# Side-chain substitutions in a minibinder for a PRC-barrel protein

The target is a PRC-barrel domain-containing protein from Rhodobacterales.

Target sequence: MTTGNHNLIAANDVSGTAVYGADNSKVGSIDRVMIDKRSGKVAYAVMTFGGVLGIGGSERPVPWNTLTYDTDLGGYKTSITEDQLKTAPQSQSGWENDRDWETRTHQTYGTQPYWI

Starting binder: GPSPFQELFAMTEEELERDYFILEREYEGVRYTAFVNRVAPNIFLVVVFDEDDDEVSAFFVEVERRR

Predicted complex (target, then binder):
Amino acid sequence: MTTGNHNLIAANDVSGTAVYGADNSKVGSIDRVMIDKRSGKVAYAVMTFGGVLGIGGSERPVPWNTLTYDTDLGGYKTSITEDQLKTAPQSQSGWENDRDWETRTHQTYGTQPYWI
Amino acid sequence: GPSPFQELFAMTEEELERDYFILEREYEGVRYTAFVNRVAPNIFLVVVFDEDDDEVSAFFVEVERRR
Repeated sequence: MTTGNHNLIAANDVSGTAVYGADNSKVGSIDRVMIDKRSGKVAYAVMTFGGVLGIGGSERPVPWNTLTYDTDLGGYKTSITEDQLKTAPQSQSGWENDRDWETRTHQTYGTQPYWI
Repeated sequence: GPSPFQELFAMTEEELERDYFILEREYEGVRYTAFVNRVAPNIFLVVVFDEDDDEVSAFFVEVERRR
């Protein structure tokens, strides 16, 4: 895997879309999405989590395929658990250009990377 | 604002069978790129950038269910 020029670009106009947990309670919202310019896939949602999970404060990038749009809720549902959030690699500045971080993140959430 | 983008990026029946794709269109001399991702069986998220990679629009498209 080449770690050269990274092609993720942020889109902010989708911000504020609510994210719900398995019990349909709101667990957070989407701050922005990261799009792979090469394929057009949305790769990550960068989320803020509310007090339900007790984790707030820091930026939480999650793989897009952990989210499923639910028309009845008018937002996204996630299968992400509190344990996954606590064990996920910390997102430092420049995380979107760090393939090691991206690989570990997909391993934590059990998702297939967008670049495969 | 960006209200013309929904019309500019109207999608073909072939495109609507895909889960994600990229469209390019020109409007008034400016090239725009749309990244399209299916988010539900009949709903797509469309995010539009200008040629300077500045986001200019984002919207959902709901289409009639097809068979």

All structures and binding outcomes here are computed predictions, not lab measurements.

## N37K

Binder N37, on strand 2, hydrogen-bonds to the backbone of target G40 and V42 and rests against K41 and V42. Does lysine leave binding better or worse than in the parent, the best design so far?

Far worse, by prediction, with no reliable binding pose. Lysine probably cannot reproduce the short amide's hydrogen bonds, and it brings positive charge near target K41. The parent stays, as it does whenever a variant falls short.

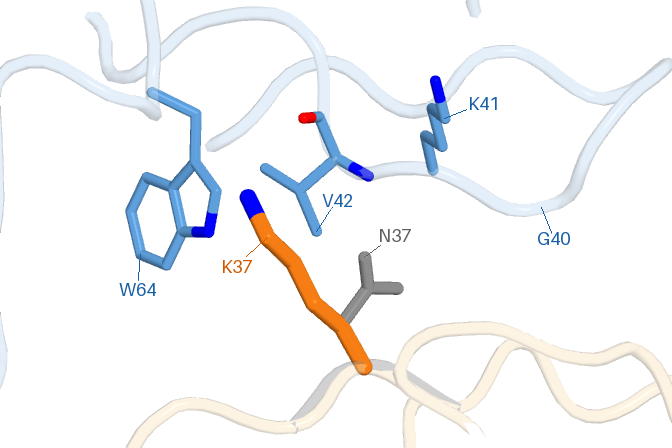
N37K overlaid on the parent's pose, with the old side chain gray, the new one orange and target G40, K41 and V42 blue. Dashes in these pictures mark polar contacts in a single prediction; the text goes by what most predictions agree on, which may be fewer bonds.

## F35Q

Also on strand 2, the binder's F35 lies against target I35, K37 and G40. Does glutamine weaken or strengthen the grip?

It weakens the predicted grip sharply, and no convincing complex forms. A flexible, polar side chain is probably a poor replacement for a flat ring covering isoleucine and glycine.

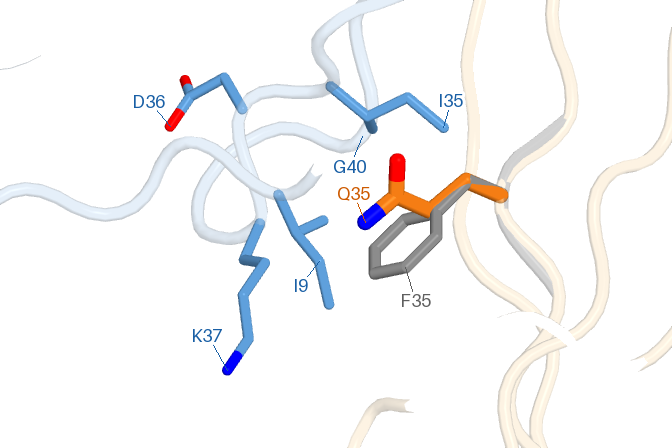
F35Q on the parent's pose, with target I35, K37 and G40.

## F35Y and F60Q

This variant adds a hydroxyl to that same ring and puts glutamine in place of binder F60, which only grazes target Y76 from strand 4. Does it outperform the parent?

Yes, its predicted binding is better, and it becomes the new parent. Y35 keeps the contacts with target I35, K37 and G40, while Q60 settles against target Y69. Preserving the ring while finding a new contact may explain the gain, though neither substitution can be credited alone.

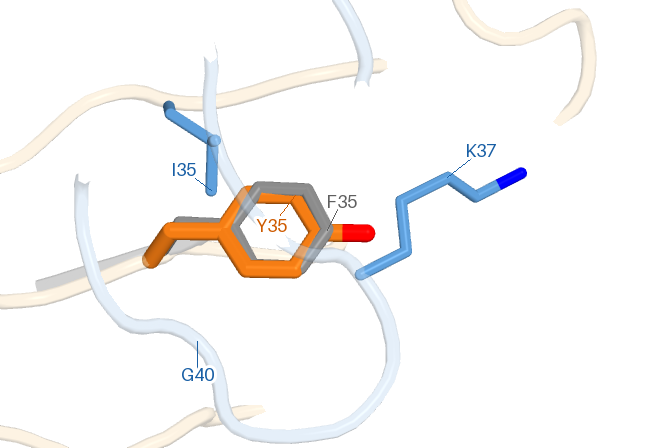
F35Y with target I35, K37 and G40.

## Y20D and Q60I

Binder Y20, on strand 1, leans on the target loop at S39 and K41, and binder Q60 meets target Y69. If they become aspartate and isoleucine, does binding suffer?

Yes, predicted binding suffers badly, and the binder's placement becomes uncertain. Aspartate could in principle pair with K41, but it offers much less surface than a ring. The loss could equally come from position 60.

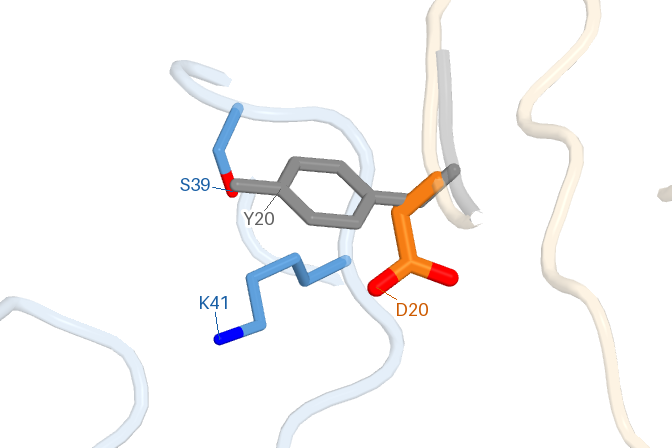
Y20D on the parent's pose, with target S39 and K41.

## F49V

From strand 3, binder F49 covers target I9 and A11. True or false: valine here costs the binder some of its binding?

True, and the predicted loss is large. V49 only brushes target I9, and although binder Y35 now touches that residue, it does not compensate. Valine is hydrophobic but seems too short to reach across this nonpolar patch.

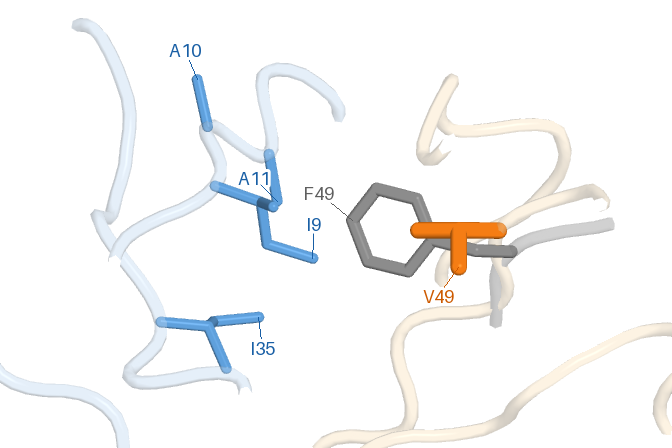
F49V with target I9, A10, A11 and I35.

## Y20H and Q60Y

Histidine replaces binder Y20, beside target S39 and K41, and tyrosine replaces binder Q60, beside target Y69. Is binding better or worse?

Worse, according to the prediction. H20 keeps K41 but loses S39, and Y60 trades the Y69 contact for a hydrogen bond to target Y76. That bond apparently does not repay the lost packing, though the two substitutions cannot be separated.

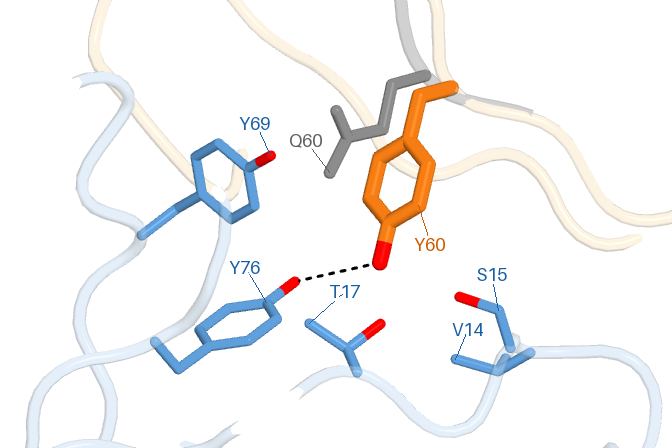
Q60Y with target S15, Y69 and Y76.

## V47W

Binder V47 sits on strand 3, touching target A11 and I35. Would tryptophan loosen or tighten the hold?

The modelled hold is far looser, with no dependable pose. The double ring may be too bulky for this site, and its NH may lack a partner among these nonpolar residues.

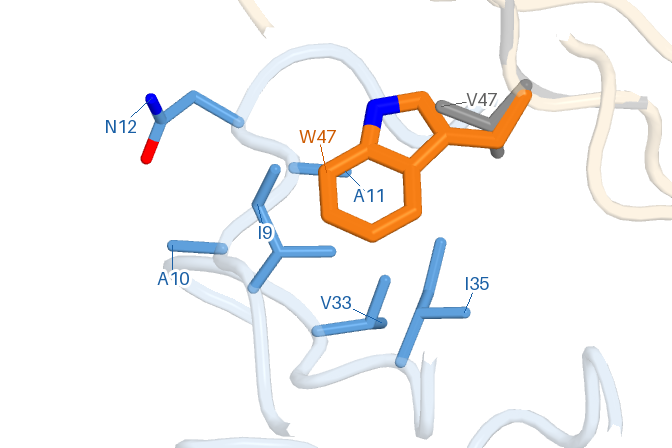
V47W on the parent's pose, with target A11, V33 and I35.

## Y20F and I43L

Here binder Y20, against target S39 and K41, loses its hydroxyl, while binder I43, against target Y69 from strand 3, becomes leucine. Does this variant beat the parent?

No, it is predicted to do far worse and finds no trustworthy pose. The parent's contacts do not readily explain so large a drop from two conservative changes. The hydroxyl may matter, or isoleucine's strand-friendly branching, or both.

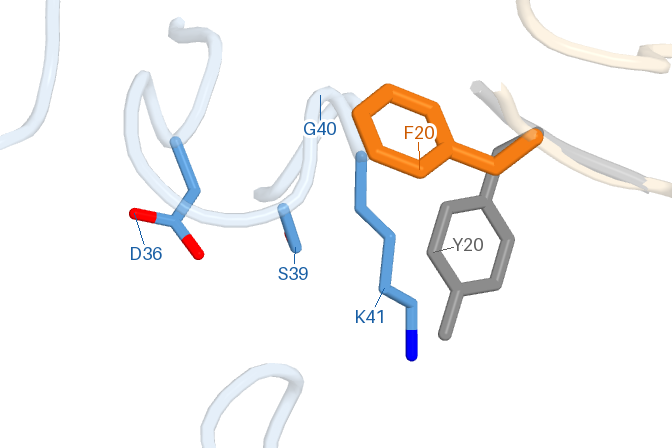
Y20F on the parent's pose, with target S39, G40 and K41.

## V47Y

Now tyrosine takes the place of binder V47, next to target A11 and I35. Does binding suffer?

Yes, heavily, in a prediction that yields no clear complex. One plausible cause is the hydroxyl, which would be costly to bury among nonpolar side chains without a hydrogen-bond partner.

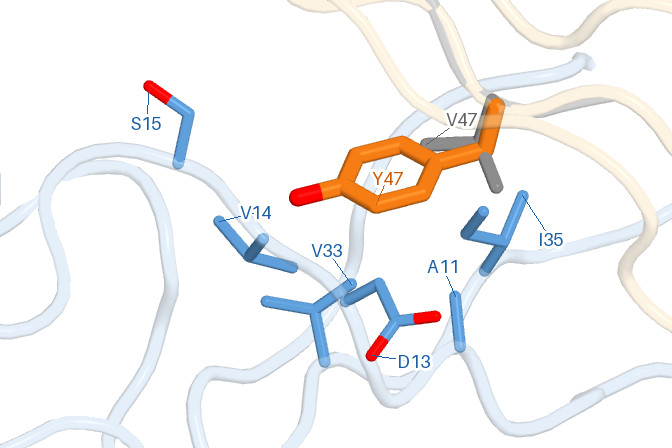
V47Y on the parent's pose, with target A11, V14, V33 and I35.

## Q60P

Binder Q60 contacts target Y69 from strand 4. Is it true that proline here gives up some binding?

It is: predicted binding falls steeply, and the pose is no longer credible. Proline has no backbone NH and restricts the chain's geometry, so it probably disturbs the strand as well as removing glutamine's contact.

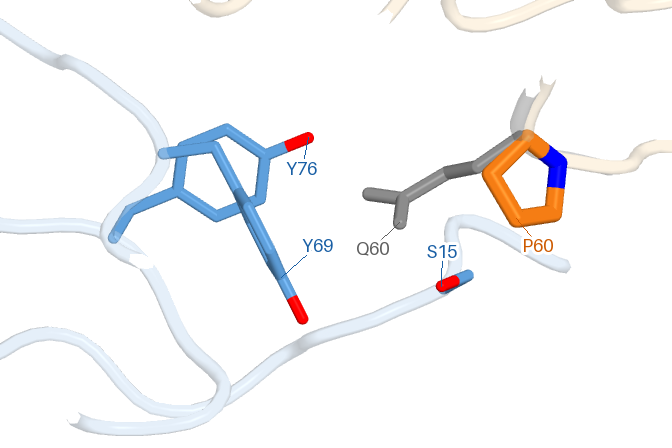
Q60P on the parent's pose, with target Y69 and Y76.

## Y35T and A58H

Threonine replaces binder Y35, which covers target I35, K37 and G40. Histidine replaces binder A58, which touches target D13 from strand 4. Does the pair bind better or worse?

Much worse in the model, which cannot place the binder with confidence. Losing the ring at 35 would echo F35Q, but histidine may also crowd a spot where alanine fits.

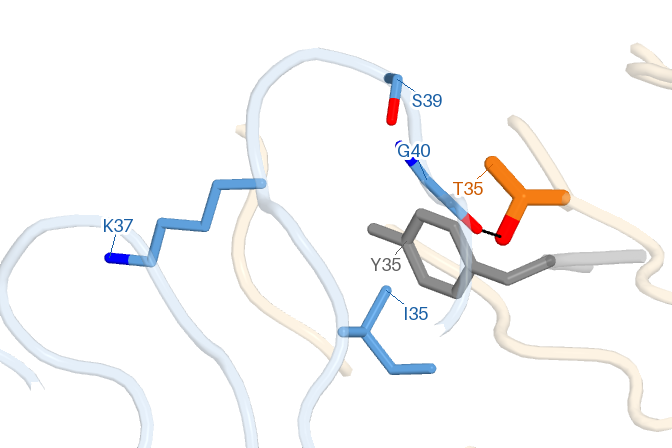
Y35T with target I35, K37 and G40.

## E55L

Binder E55, in a loop, touches target A11 and D13 and hydrogen-bonds to the backbone of N12 and D13. It also lies close to D13's own negative charge. Does leucine weaken or strengthen the interaction?

It greatly weakens the predicted interaction, leaving no settled pose. Leucine removes the like-charge pairing, but its side chain cannot hydrogen-bond. The bonds to the target backbone appear to be worth more than any repulsion costs.

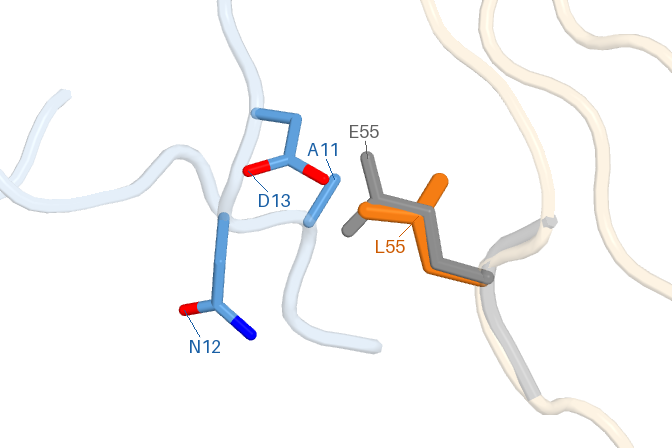
E55L on the parent's pose, with target A11, N12 and D13.

## Y35M and E55Y

Methionine replaces binder Y35 over target I35, K37 and G40, and tyrosine replaces binder E55 at target A11, N12 and D13. Does the variant improve on the parent?

No, it is expected to bind far less well, and its pose is unreliable. Methionine lacks a flat ring, and tyrosine is unlikely to match glutamate's hydrogen-bond geometry. Either could be responsible.

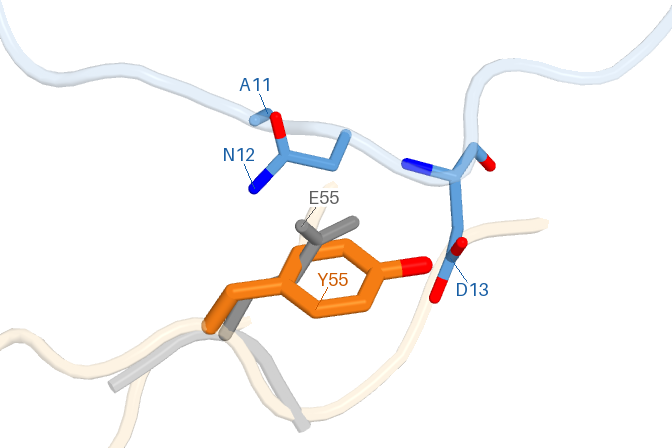
E55Y on the parent's pose, with target A11, N12 and D13.

## D53N

The binder's loop residue D53 touches target I9 and forms a salt bridge with target K37. If it becomes asparagine, is binding harmed?

Yes, severely, with no convincing pose predicted. Asparagine is nearly the same size and shape but neutral, which points to the charge pairing with K37 as the important feature.

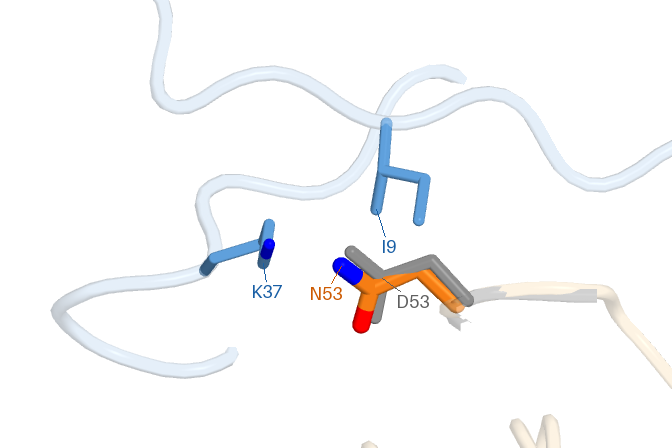
D53N on the parent's pose, with target I9 and K37.

## V47F

Phenylalanine goes in for binder V47, whose partners are target A11 and I35. True or false: this costs binding?

False. Predicted binding improves, and this variant becomes the parent. F47 keeps both contacts and also reaches target V14 and V33. Nearby, binder F49 picks up target A10, while binder L45 loses target V14.

The ring seems to fill hydrophobic space that valine leaves open. Tyrosine differs only by a hydroxyl and tryptophan is larger, so their results suggest a site with room for one ring and little tolerance for polar atoms.

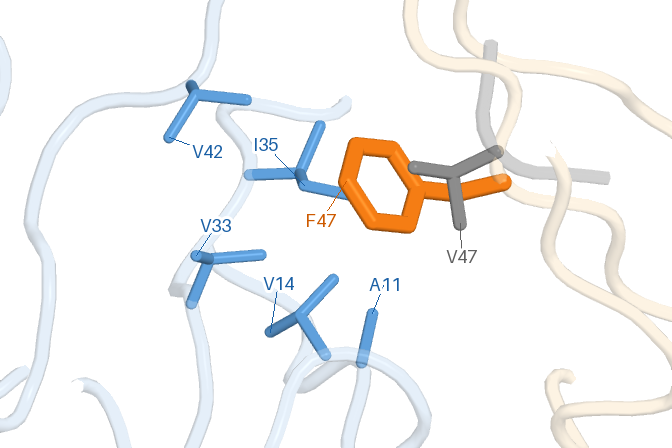
V47F with target A11, V14, V33 and I35.

## Y35I and A58L

Binder Y35, over target I35, K37 and G40, becomes isoleucine, and binder A58, beside target D13, becomes leucine. Is the result better or worse than the new parent?

Far worse as predicted, with no well-defined complex. Hydrophobicity alone may not replace the ring at 35, and leucine may sit badly against the charged D13. Their separate effects are unknown.

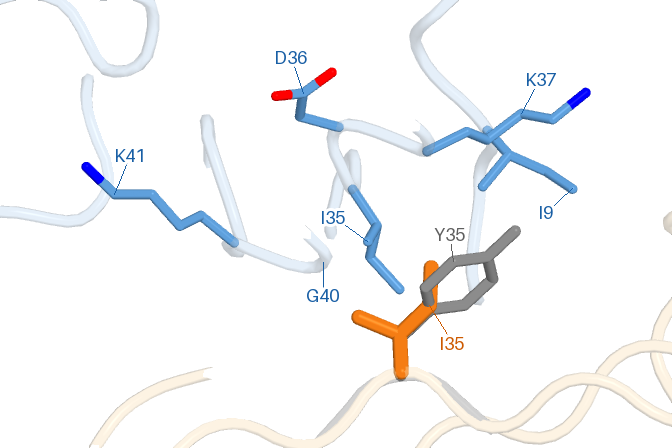
Y35I on the parent's pose, with target I35, K37 and G40.

## A40K

Binder A40, on strand 2, makes only glancing contact with target Y69. Does lysine weaken or strengthen the grip?

The computed grip is much weaker, and the pose becomes doubtful. So slight an original contact does not explain this, though a long, charged side chain may crowd the interface or unsettle the binder's fold.

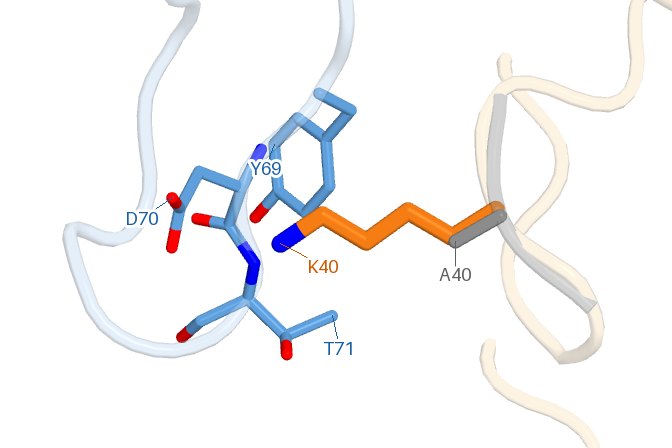
A40K on the parent's pose, with target Y69, D70 and T71.

## I43N and Q60N

Binder I43 rests on target Y69, which binder Q60 only skims in the current parent. Does asparagine at both positions outperform it?

No, predicted binding is far poorer. Neither asparagine keeps a consistent contact with the target, although binder A40 now packs against Y69. Short, polar side chains probably cover the target's ring poorly, but the blame cannot be divided between them.

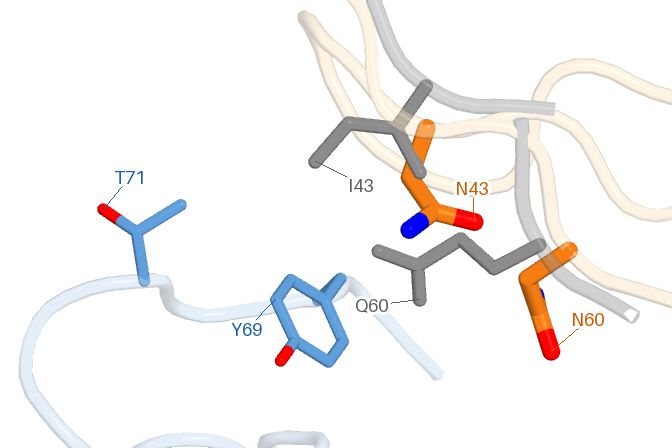
I43N and Q60N with target Y69 and T71.

## D53P

Proline replaces binder D53, the residue that touches target I9 and pairs with target K37. Does binding suffer?

Yes, the predicted loss is large. The salt bridge disappears, P53 hardly reaches I9, and the binder shifts. Binder I22 loses target S39 and G40, and binder Y20 swaps its packing on S39 for a hydrogen bond to that residue's backbone.

New contacts, from binder Y35 to target S39 and binder F47 to target V42, do not make up the difference. As with D53N, the missing charge is a likely cause, and proline may also reshape the loop.

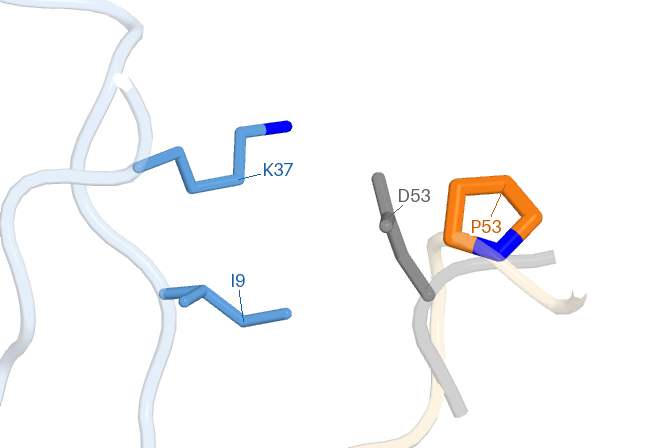
D53P with target I9 and K37.

## What this target wants from a binder

The best design carries F35Y, V47F and F60Q. It has a confidently modelled interface and is predicted to bind far better than the starting design.

Final binder: GPSPFQELFAMTEEELERDYFILEREYEGVRYTAYVNRVAPNIFLVFVFDEDDDEVSAFQVEVERRR

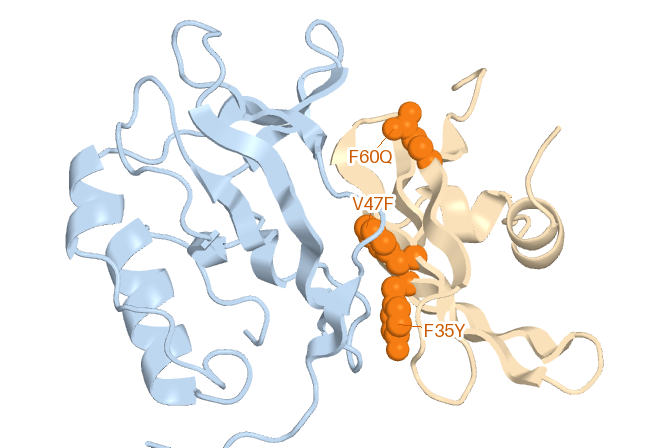
The final complex, with the target pale blue, the binder pale orange and side chains that differ from the start as orange spheres.

The predictions favor aromatic rings over the target's hydrophobic patch. Phenylalanine at binder 47 reaches target A11, V14, V33 and I35, and phenylalanine at 49 covers I9, A10, A11 and I35. Tyrosine or phenylalanine at binder 35 lies across target I35, K37 and G40.

Around that patch, they favor specific polar partners: asparagine at binder 37 for the backbone of target G40 and V42, aspartate at 53 for target K37, and glutamate at 55 for the backbone of target N12 and D13. Binder Y20, I43 and A58 also look worth keeping, although each was changed only alongside another position. Q60 arrived with Y35 and ends up with little target contact, so its own value is uncertain.

The predictions argue against tyrosine or tryptophan at binder 47, a small side chain at 49, loss of the ring at 35, lysine at 37 or 40, and proline at 60. They also disfavor removing the acids at 53 and 55, even though E55 sits beside a like charge.